Side-chain recognition between a nanobody and a RelE/ParE family toxin

The target is a type II toxin-antitoxin system RelE/ParE family toxin from Selenomonas, possibly a single domain of it: MRYRLIVPAYVEAQIDACIAYIVQTLHNPDAARSVLDELVETYERLSCLPEAAPLCRDAYLRAKNYRIITLPHHHYLLIYRMEERIVYVVGFFHMRENYRDKL

The starting nanobody, numbered sequentially along its chain, is: QVKLQQSGGGLVQPGGSLRLSCAASESLSVLNIMGWYRQAPGNQRELVATIIGSVLPSYADSVKGRFTISRDNAKNTVYLQMNNLEPGDTAVYYCNLNLRSPFGGNQNYWGQGTQVTVSS

Every structure here is computed rather than measured, as is every gain, loss or lack of change.

In round 1, the nanobody mutations Ser29→Thr, Ile52→Asn, Leu56→Phe and Arg100→Gln rank far worse than the starting design, which remains the reference. Originally, Ser29 in CDR1 hydrogen-bonds to target Glu12, Ile52 and Leu56 in CDR2 cover a largely nonpolar patch including target Val23 and Leu36, and Arg100 in CDR3 forms a salt bridge with target Asp37. The variant has no reliable pose, so the damage cannot be located.

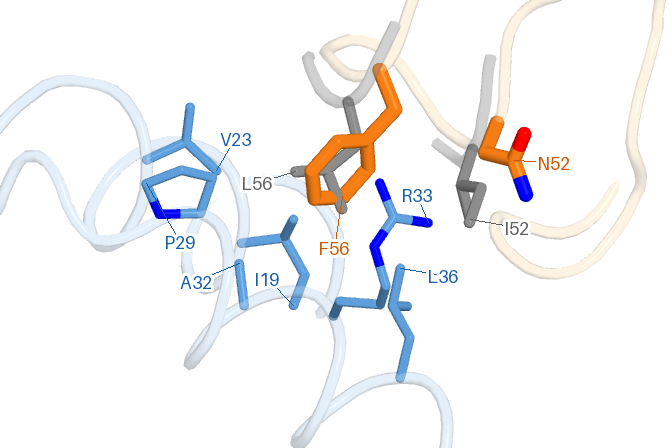
Leu56→Phe and Ile52→Asn near target Val23 and Leu36, with old side chains gray, new ones orange and target residues blue. The close-ups each come from a single predicted structure, whose polar contacts are dashed; the text counts only contacts that most of the models share.

Round 2 combines Ser29→His, Ile52→Trp, Val55→Asn and Leu56→Val, and ranks about level with the reference, which is kept. The pose shifts. Trp52 spreads across target Ile19, Val23, Pro29, Ala32, Arg33 and Leu36, while Val56 moves to target Ala20 and Gln24. His29 and Asn55 lose the contacts of their predecessors, a cost that the broad indole ring may offset.

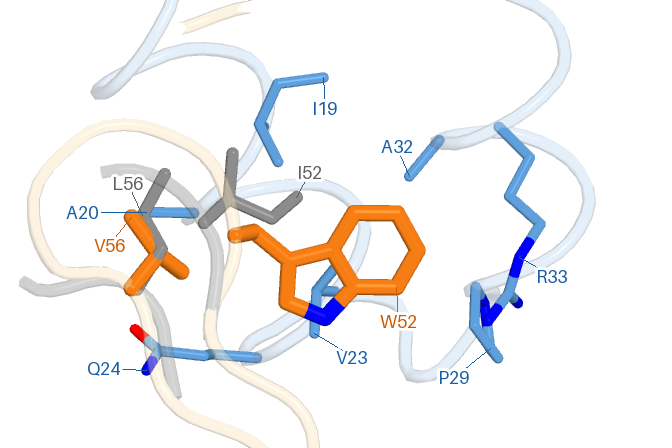
Ile52→Trp and Leu56→Val near target Ile19, Val23 and Arg33, with the old binder superposed on the new pose.

Phe103→Arg, in round 3, is computed to be favorable and gives a new reference. The CDR3 phenylalanine has no persistent contact, whereas the arginine lies against target Arg2 and makes a backbone hydrogen bond with target Glu44. These contacts apparently outweigh the proximity of like charges.

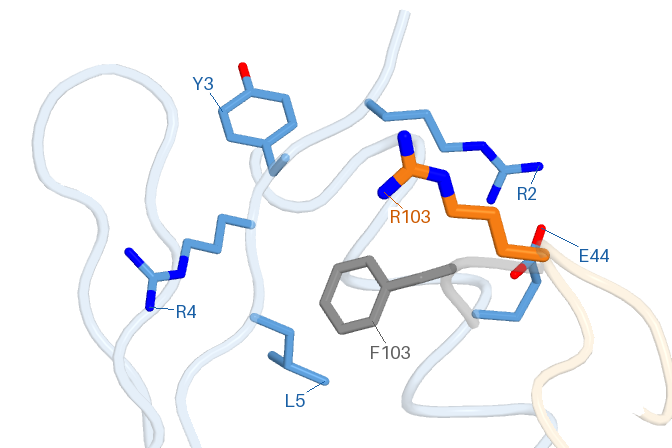
Phe103→Arg beside target Arg2 and Glu44.

With Arg100→Glu in round 4, predicted affinity is much lower. Arginine pairs with target Asp37 and rests on target Val40; glutamate loses the salt bridge and only grazes the valine. This isolated charge reversal suggests that an acid is poorly suited to a site facing a carboxylate.

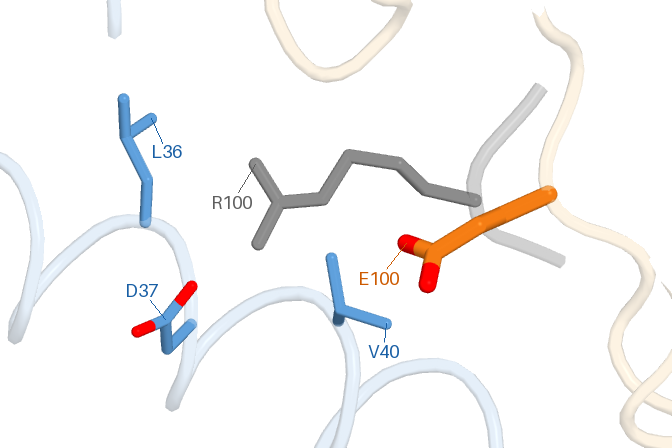
Arg100→Glu opposite target Asp37 and Val40.

Round 5 introduces Leu56→Ile, Ser101→Leu and Gly105→Arg, and ranks far worse. Ile56 retains target Ile19 and Val23 but no longer reaches Pro29 or Ala32. Neither CDR3 position engages the target before or after. Reduced packing may contribute, although the contacts hardly explain so large a drop.

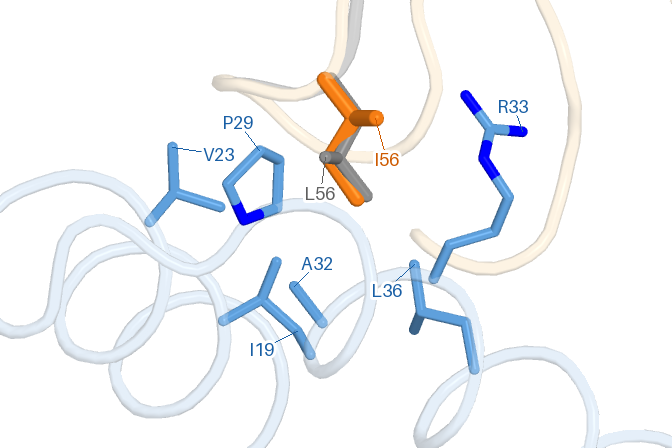
Leu56→Ile among target Ile19, Val23, Pro29 and Ala32.

Ile52→Gly, Gly53→Ala, Pro102→Gly and Arg103→Gly together, in round 6, are computed to be strongly unfavorable, and no dependable pose emerges. The glycines remove side chains that meet target Leu36, Val40, Glu44 and Arg2, and may loosen the loops. Ala53 adds a methyl group near target Asp16. These effects cannot be separated.

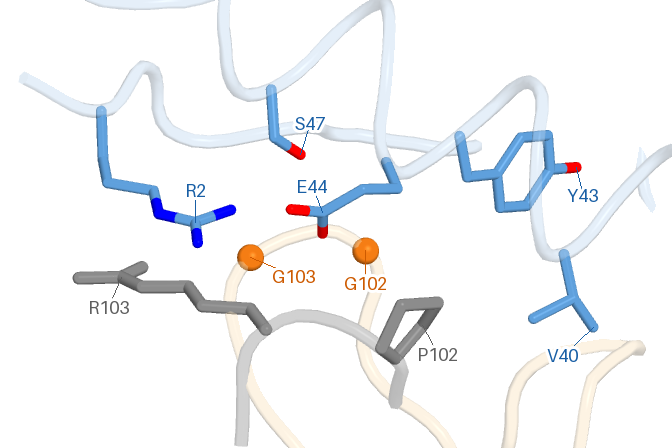
Pro102→Gly and Arg103→Gly near target Arg2, Val40 and Glu44, with the variant superposed on the earlier pose.

Round 7 brings Leu28→Ile, Ile52→Leu, Leu56→Ile and Gly105→Arg. The variant is predicted to bind more tightly and becomes the reference. Leu52 keeps target Leu36 and adds Arg33, while Ile56 lies against target Val23, Ala32 and Arg33. Positions 28 and 105 stay out of contact. Since Ile56 and Arg105 also appear in round 5, their value seems to depend on their companions; Leu52 and Ile56 may fit the patch as a pair.

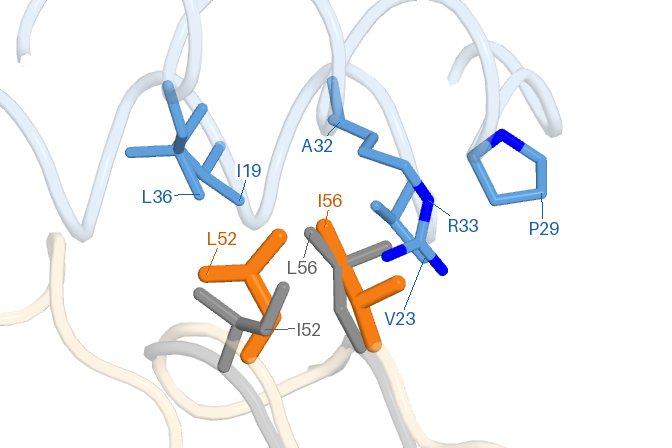
Leu56→Ile and Ile52→Leu against target Val23, Ala32, Arg33 and Leu36.

In round 8, Ser58→Glu, Ser101→Leu and Gln107→Arg rank better, and all are carried into the reference. Where Ser58 in CDR2 has no lasting contact, glutamate forms a salt bridge with target Arg33. Leu101 only brushes target Val40, and position 107 remains unengaged. Binder Ser54 and Arg103 also gain backbone hydrogen bonds, with target Asp16 and Glu41 respectively. The new charge pair is a plausible cause, though it is not tested alone.

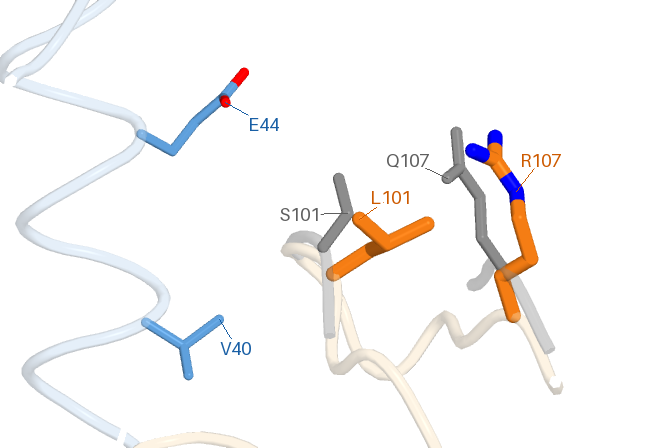
Ser101→Leu and Gln107→Arg, shown with target Val40 and Glu44.

Gly53→Asp, alone in round 9, is predicted to bind far more weakly. Glycine scarcely contacts target Asp16. Aspartate reaches target Leu36 but places its charge beside Asp16, and binder Ser29 and Val30 lose their hydrogen bonds to target Glu12. Repulsion and added bulk probably disturb the neighboring CDR1 contacts.

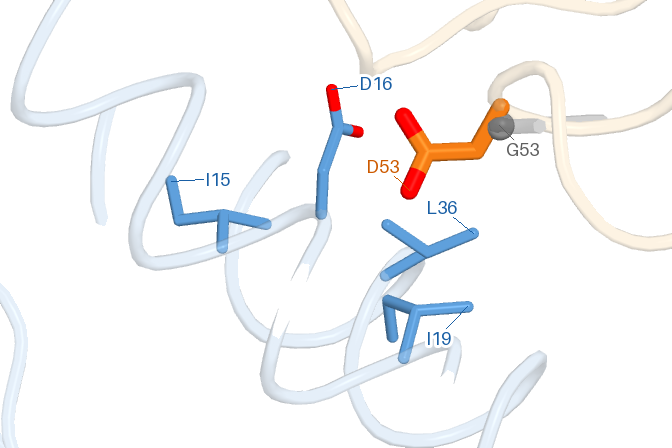
Gly53→Asp near target Asp16 and Leu36.

For Val30→Pro, Leu52→Phe and Arg100→Met in round 10, predicted affinity is much lower and the pose is uncertain. Val30 normally packs against target Ile15 and Asp16 and hydrogen-bonds through its backbone to Glu12, a bond that proline, lacking an amide hydrogen, may be unable to keep. Methionine cannot form the salt bridge. Bulk at position 52 is a less obvious culprit, given the tryptophan of round 2.

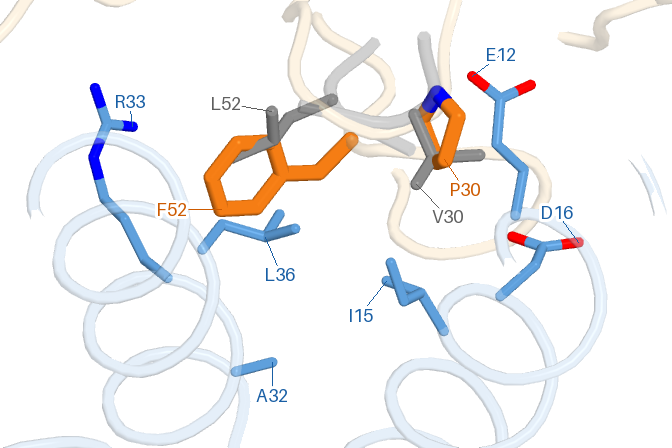
Val30→Pro and Leu52→Phe near target Glu12, Ile15, Arg33 and Leu36.

Round 11 tests Ser29→Arg, Ser54→Thr, Arg100→Lys and Arg103→Lys, which rank far worse. Arg29 trades the hydrogen bond with target Glu12 for one to the backbone of target Val7. Thr54 still bonds to target Asp16, but the backbone bond there is lost, as is the bond from framework Asn73. Lys100 hardly reaches target Asp37, and Lys103 disengages. Chemically conservative replacements need not preserve contact geometry.

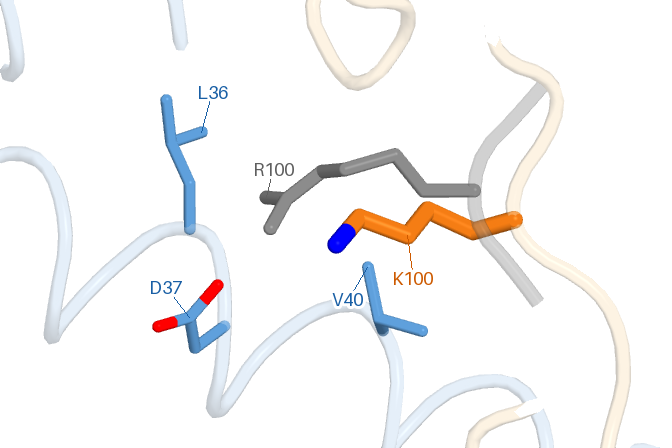
Arg100→Lys facing target Asp37 and Val40.

Ile56→Leu, Leu101→Arg and Pro102→Gly leave predicted affinity essentially unchanged in round 12, and the reference stands. Leu56 exchanges target Ile19 for Pro29 and adds a backbone hydrogen bond with Arg33. Arg101 remains peripheral. Gly102 gives up proline's packing on target Glu44, which binder Arg105 now meets in a salt bridge. Bonding to target Asp16 thins, so gains and losses may cancel.

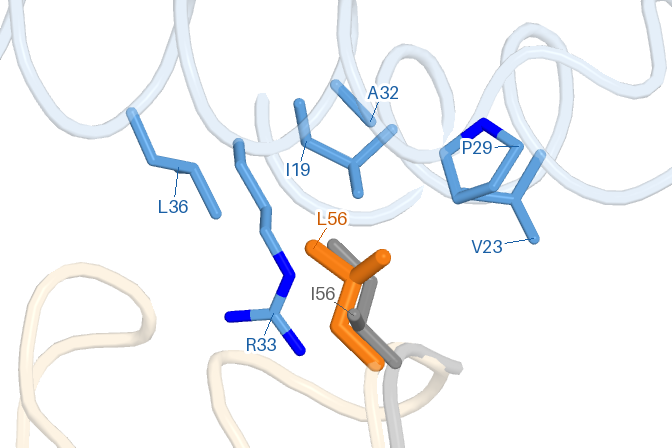
Ile56→Leu among target Ile19, Val23, Pro29 and Arg33.

In round 13, Ser54→Gly, Arg100→Lys and Arg103→Leu are computed to be highly unfavorable. Lys100 keeps the salt bridge this time but loses target Val40, and Leu103 preserves the backbone bond with target Glu41. Gly54 and binder Asn73 no longer hydrogen-bond to target Asp16, and CDR2 packing recedes. A positive charge at position 100 is apparently not enough to sustain this combination.

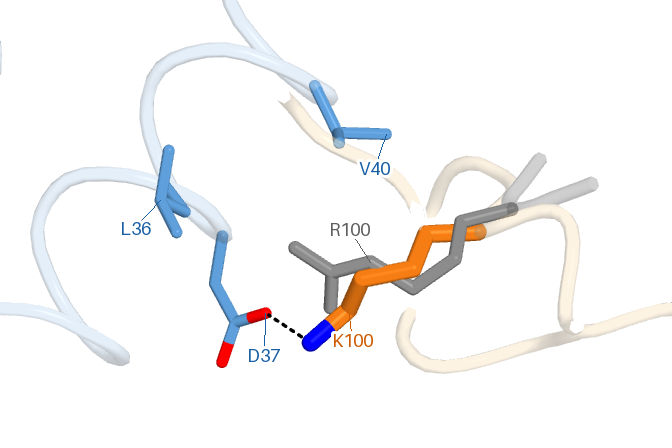
Arg100→Lys beside target Leu36, Asp37 and Val40.

The round 14 variant, with Leu52→Glu, Arg100→Leu, Pro102→Val and Arg103→Tyr, is predicted to bind much more weakly. Glu52 keeps target Leu36 and pairs with Arg33, but also approaches the like-charged Asp37. Leu100 and Val102 lose hold of the target, and Tyr103 exchanges the bond with target Glu41 for packing on Arg2. The new salt bridge seemingly cannot repay these losses.

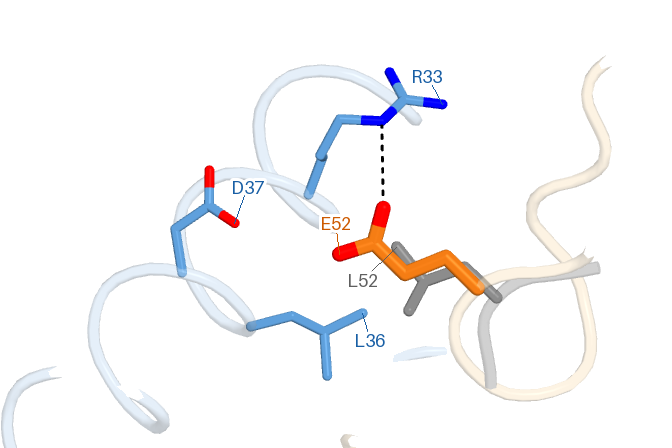
Leu52→Glu near target Arg33, Leu36 and Asp37.

Round 15, with Ser29→Arg, Leu101→Asn and Pro102→Lys, ranks worse. Arg29 touches target Glu12 without serine's hydrogen bond, Asn101 stays marginal, and Lys102 loses proline's contact with target Glu44. Binder Arg103 gains a salt bridge to Glu44, but hydrogen bonds to target Asp16 and Glu41 disappear, which may account for the decline.

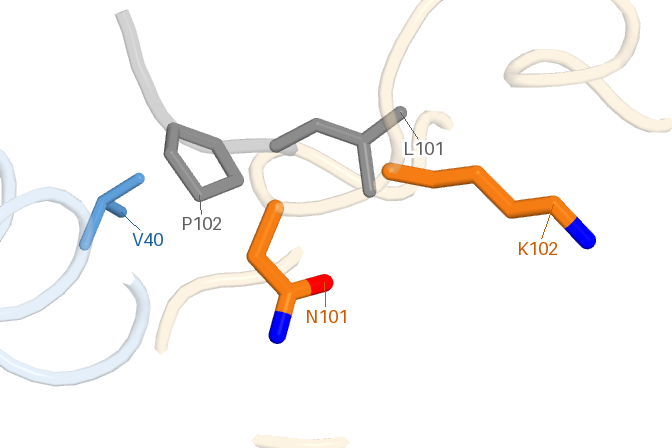
Pro102→Lys and Leu101→Asn near target Val40, with the old binder superposed on the new pose.

Predicted affinity is lower for Pro102→Arg alone in round 16. Arginine maintains the packing on target Glu44 and adds a salt bridge to it, but comes close to the positive target Arg2. Binder Ser54 and Arg103 lose their backbone hydrogen bonds. Repulsion or an altered loop shape may outweigh the added charge pair.

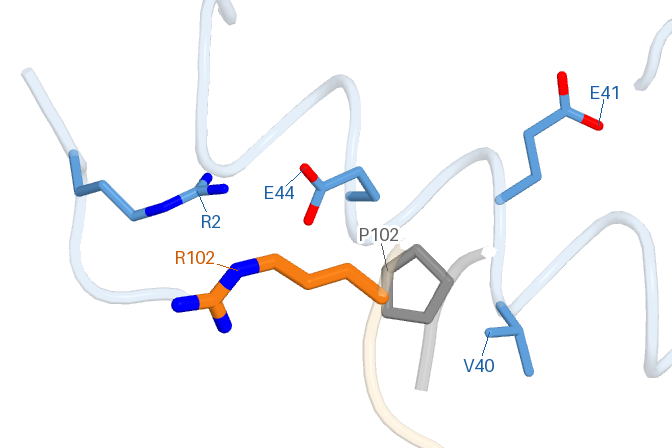
Pro102→Arg near target Arg2 and Glu44.

Round 17 joins Leu31→Asp, Ile56→Leu, Arg100→Phe and Leu101→Pro, and ranks far worse, with no trustworthy pose. Leu31 in CDR1 ordinarily nestles among target Leu36, Leu39, Val40 and Tyr43, where a carboxylate would be costly to bury. Phenylalanine cannot pair with target Asp37, and proline may constrain CDR3. Leu56, tolerated earlier, is the least likely cause.

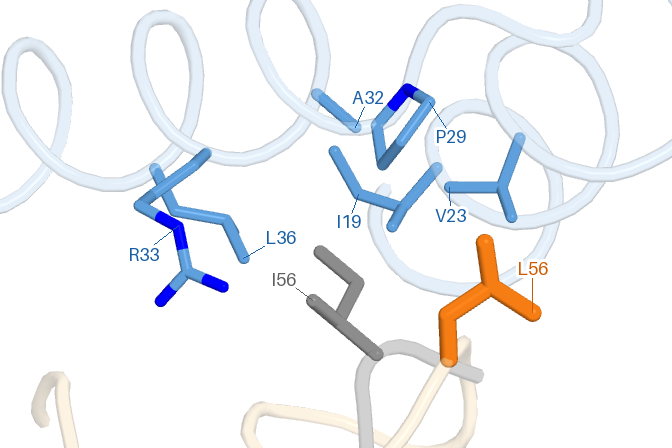
Ile56→Leu near target Val23 and Arg33, with the variant superposed on the earlier pose.

Ser29→Phe, Ile56→Val and Arg100→Gln, in round 18, give much lower predicted affinity and an unresolved pose. Phenylalanine lacks the hydroxyl that bonds to target Glu12, valine offers less surface to the patch around target Val23, and glutamine has no charge for target Asp37. Any of these could contribute.

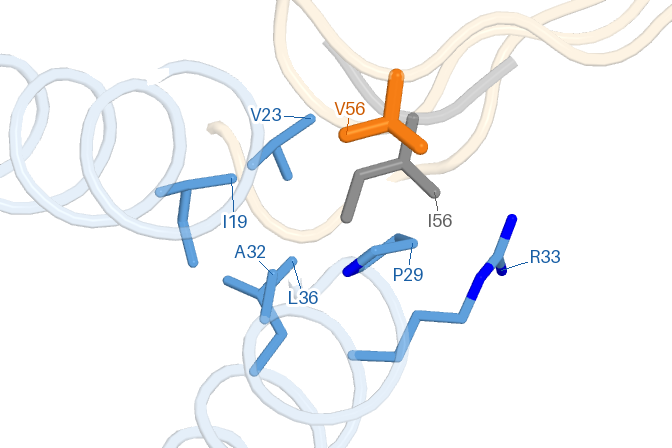
Ile56→Val near target Ile19, Val23 and Ala32.

The best design overall is the reference from round 8, which ranks far better than the start and has a confidently predicted interface. It carries Leu28→Ile, Ile52→Leu, Leu56→Ile, Ser58→Glu, Ser101→Leu, Phe103→Arg, Gly105→Arg and Gln107→Arg.

Its sequence is: QVKLQQSGGGLVQPGGSLRLSCAASESISVLNIMGWYRQAPGNQRELVATILGSVIPEYADSVKGRFTISRDNAKNTVYLQMNNLEPGDTAVYYCNLNLRLPRGRNRNYWGQGTQVTVSS

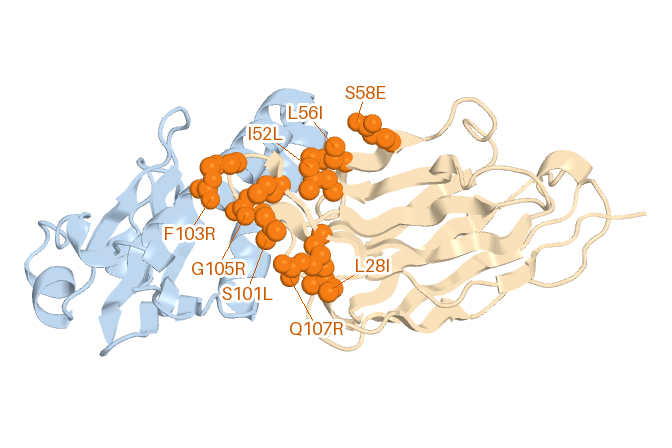
The final complex, with the target pale blue, the binder pale orange and side chains that differ from the start as orange spheres.

The predictions favor a binder that covers the target's nonpolar helical surface and complements the charges around it. Leu31 fills the patch at target Leu36, Leu39, Val40 and Tyr43, and Val30 meets target Ile15. Aliphatic side chains at binder positions 52, 55 and 56 cover target Ile19, Ala20, Val23, Ala32, Arg33 and Leu36, with leucine or isoleucine suiting position 56. Small hydrogen-bonding groups serve the target's acids: Ser29 and the Val30 backbone at Glu12, and Ser54 and Asn73 at Asp16.

Among charged residues, the predictions favor Glu58 opposite target Arg33, arginine over phenylalanine at position 103, and above all Arg100 opposite target Asp37. Every variant replacing Arg100 ranks far worse, although only glutamate is tested alone. Acids at binder positions 53 and 100 are best avoided, as is a long basic side chain in place of Pro102. An extra salt bridge appears to help only when the surrounding packing and hydrogen bonds largely survive it.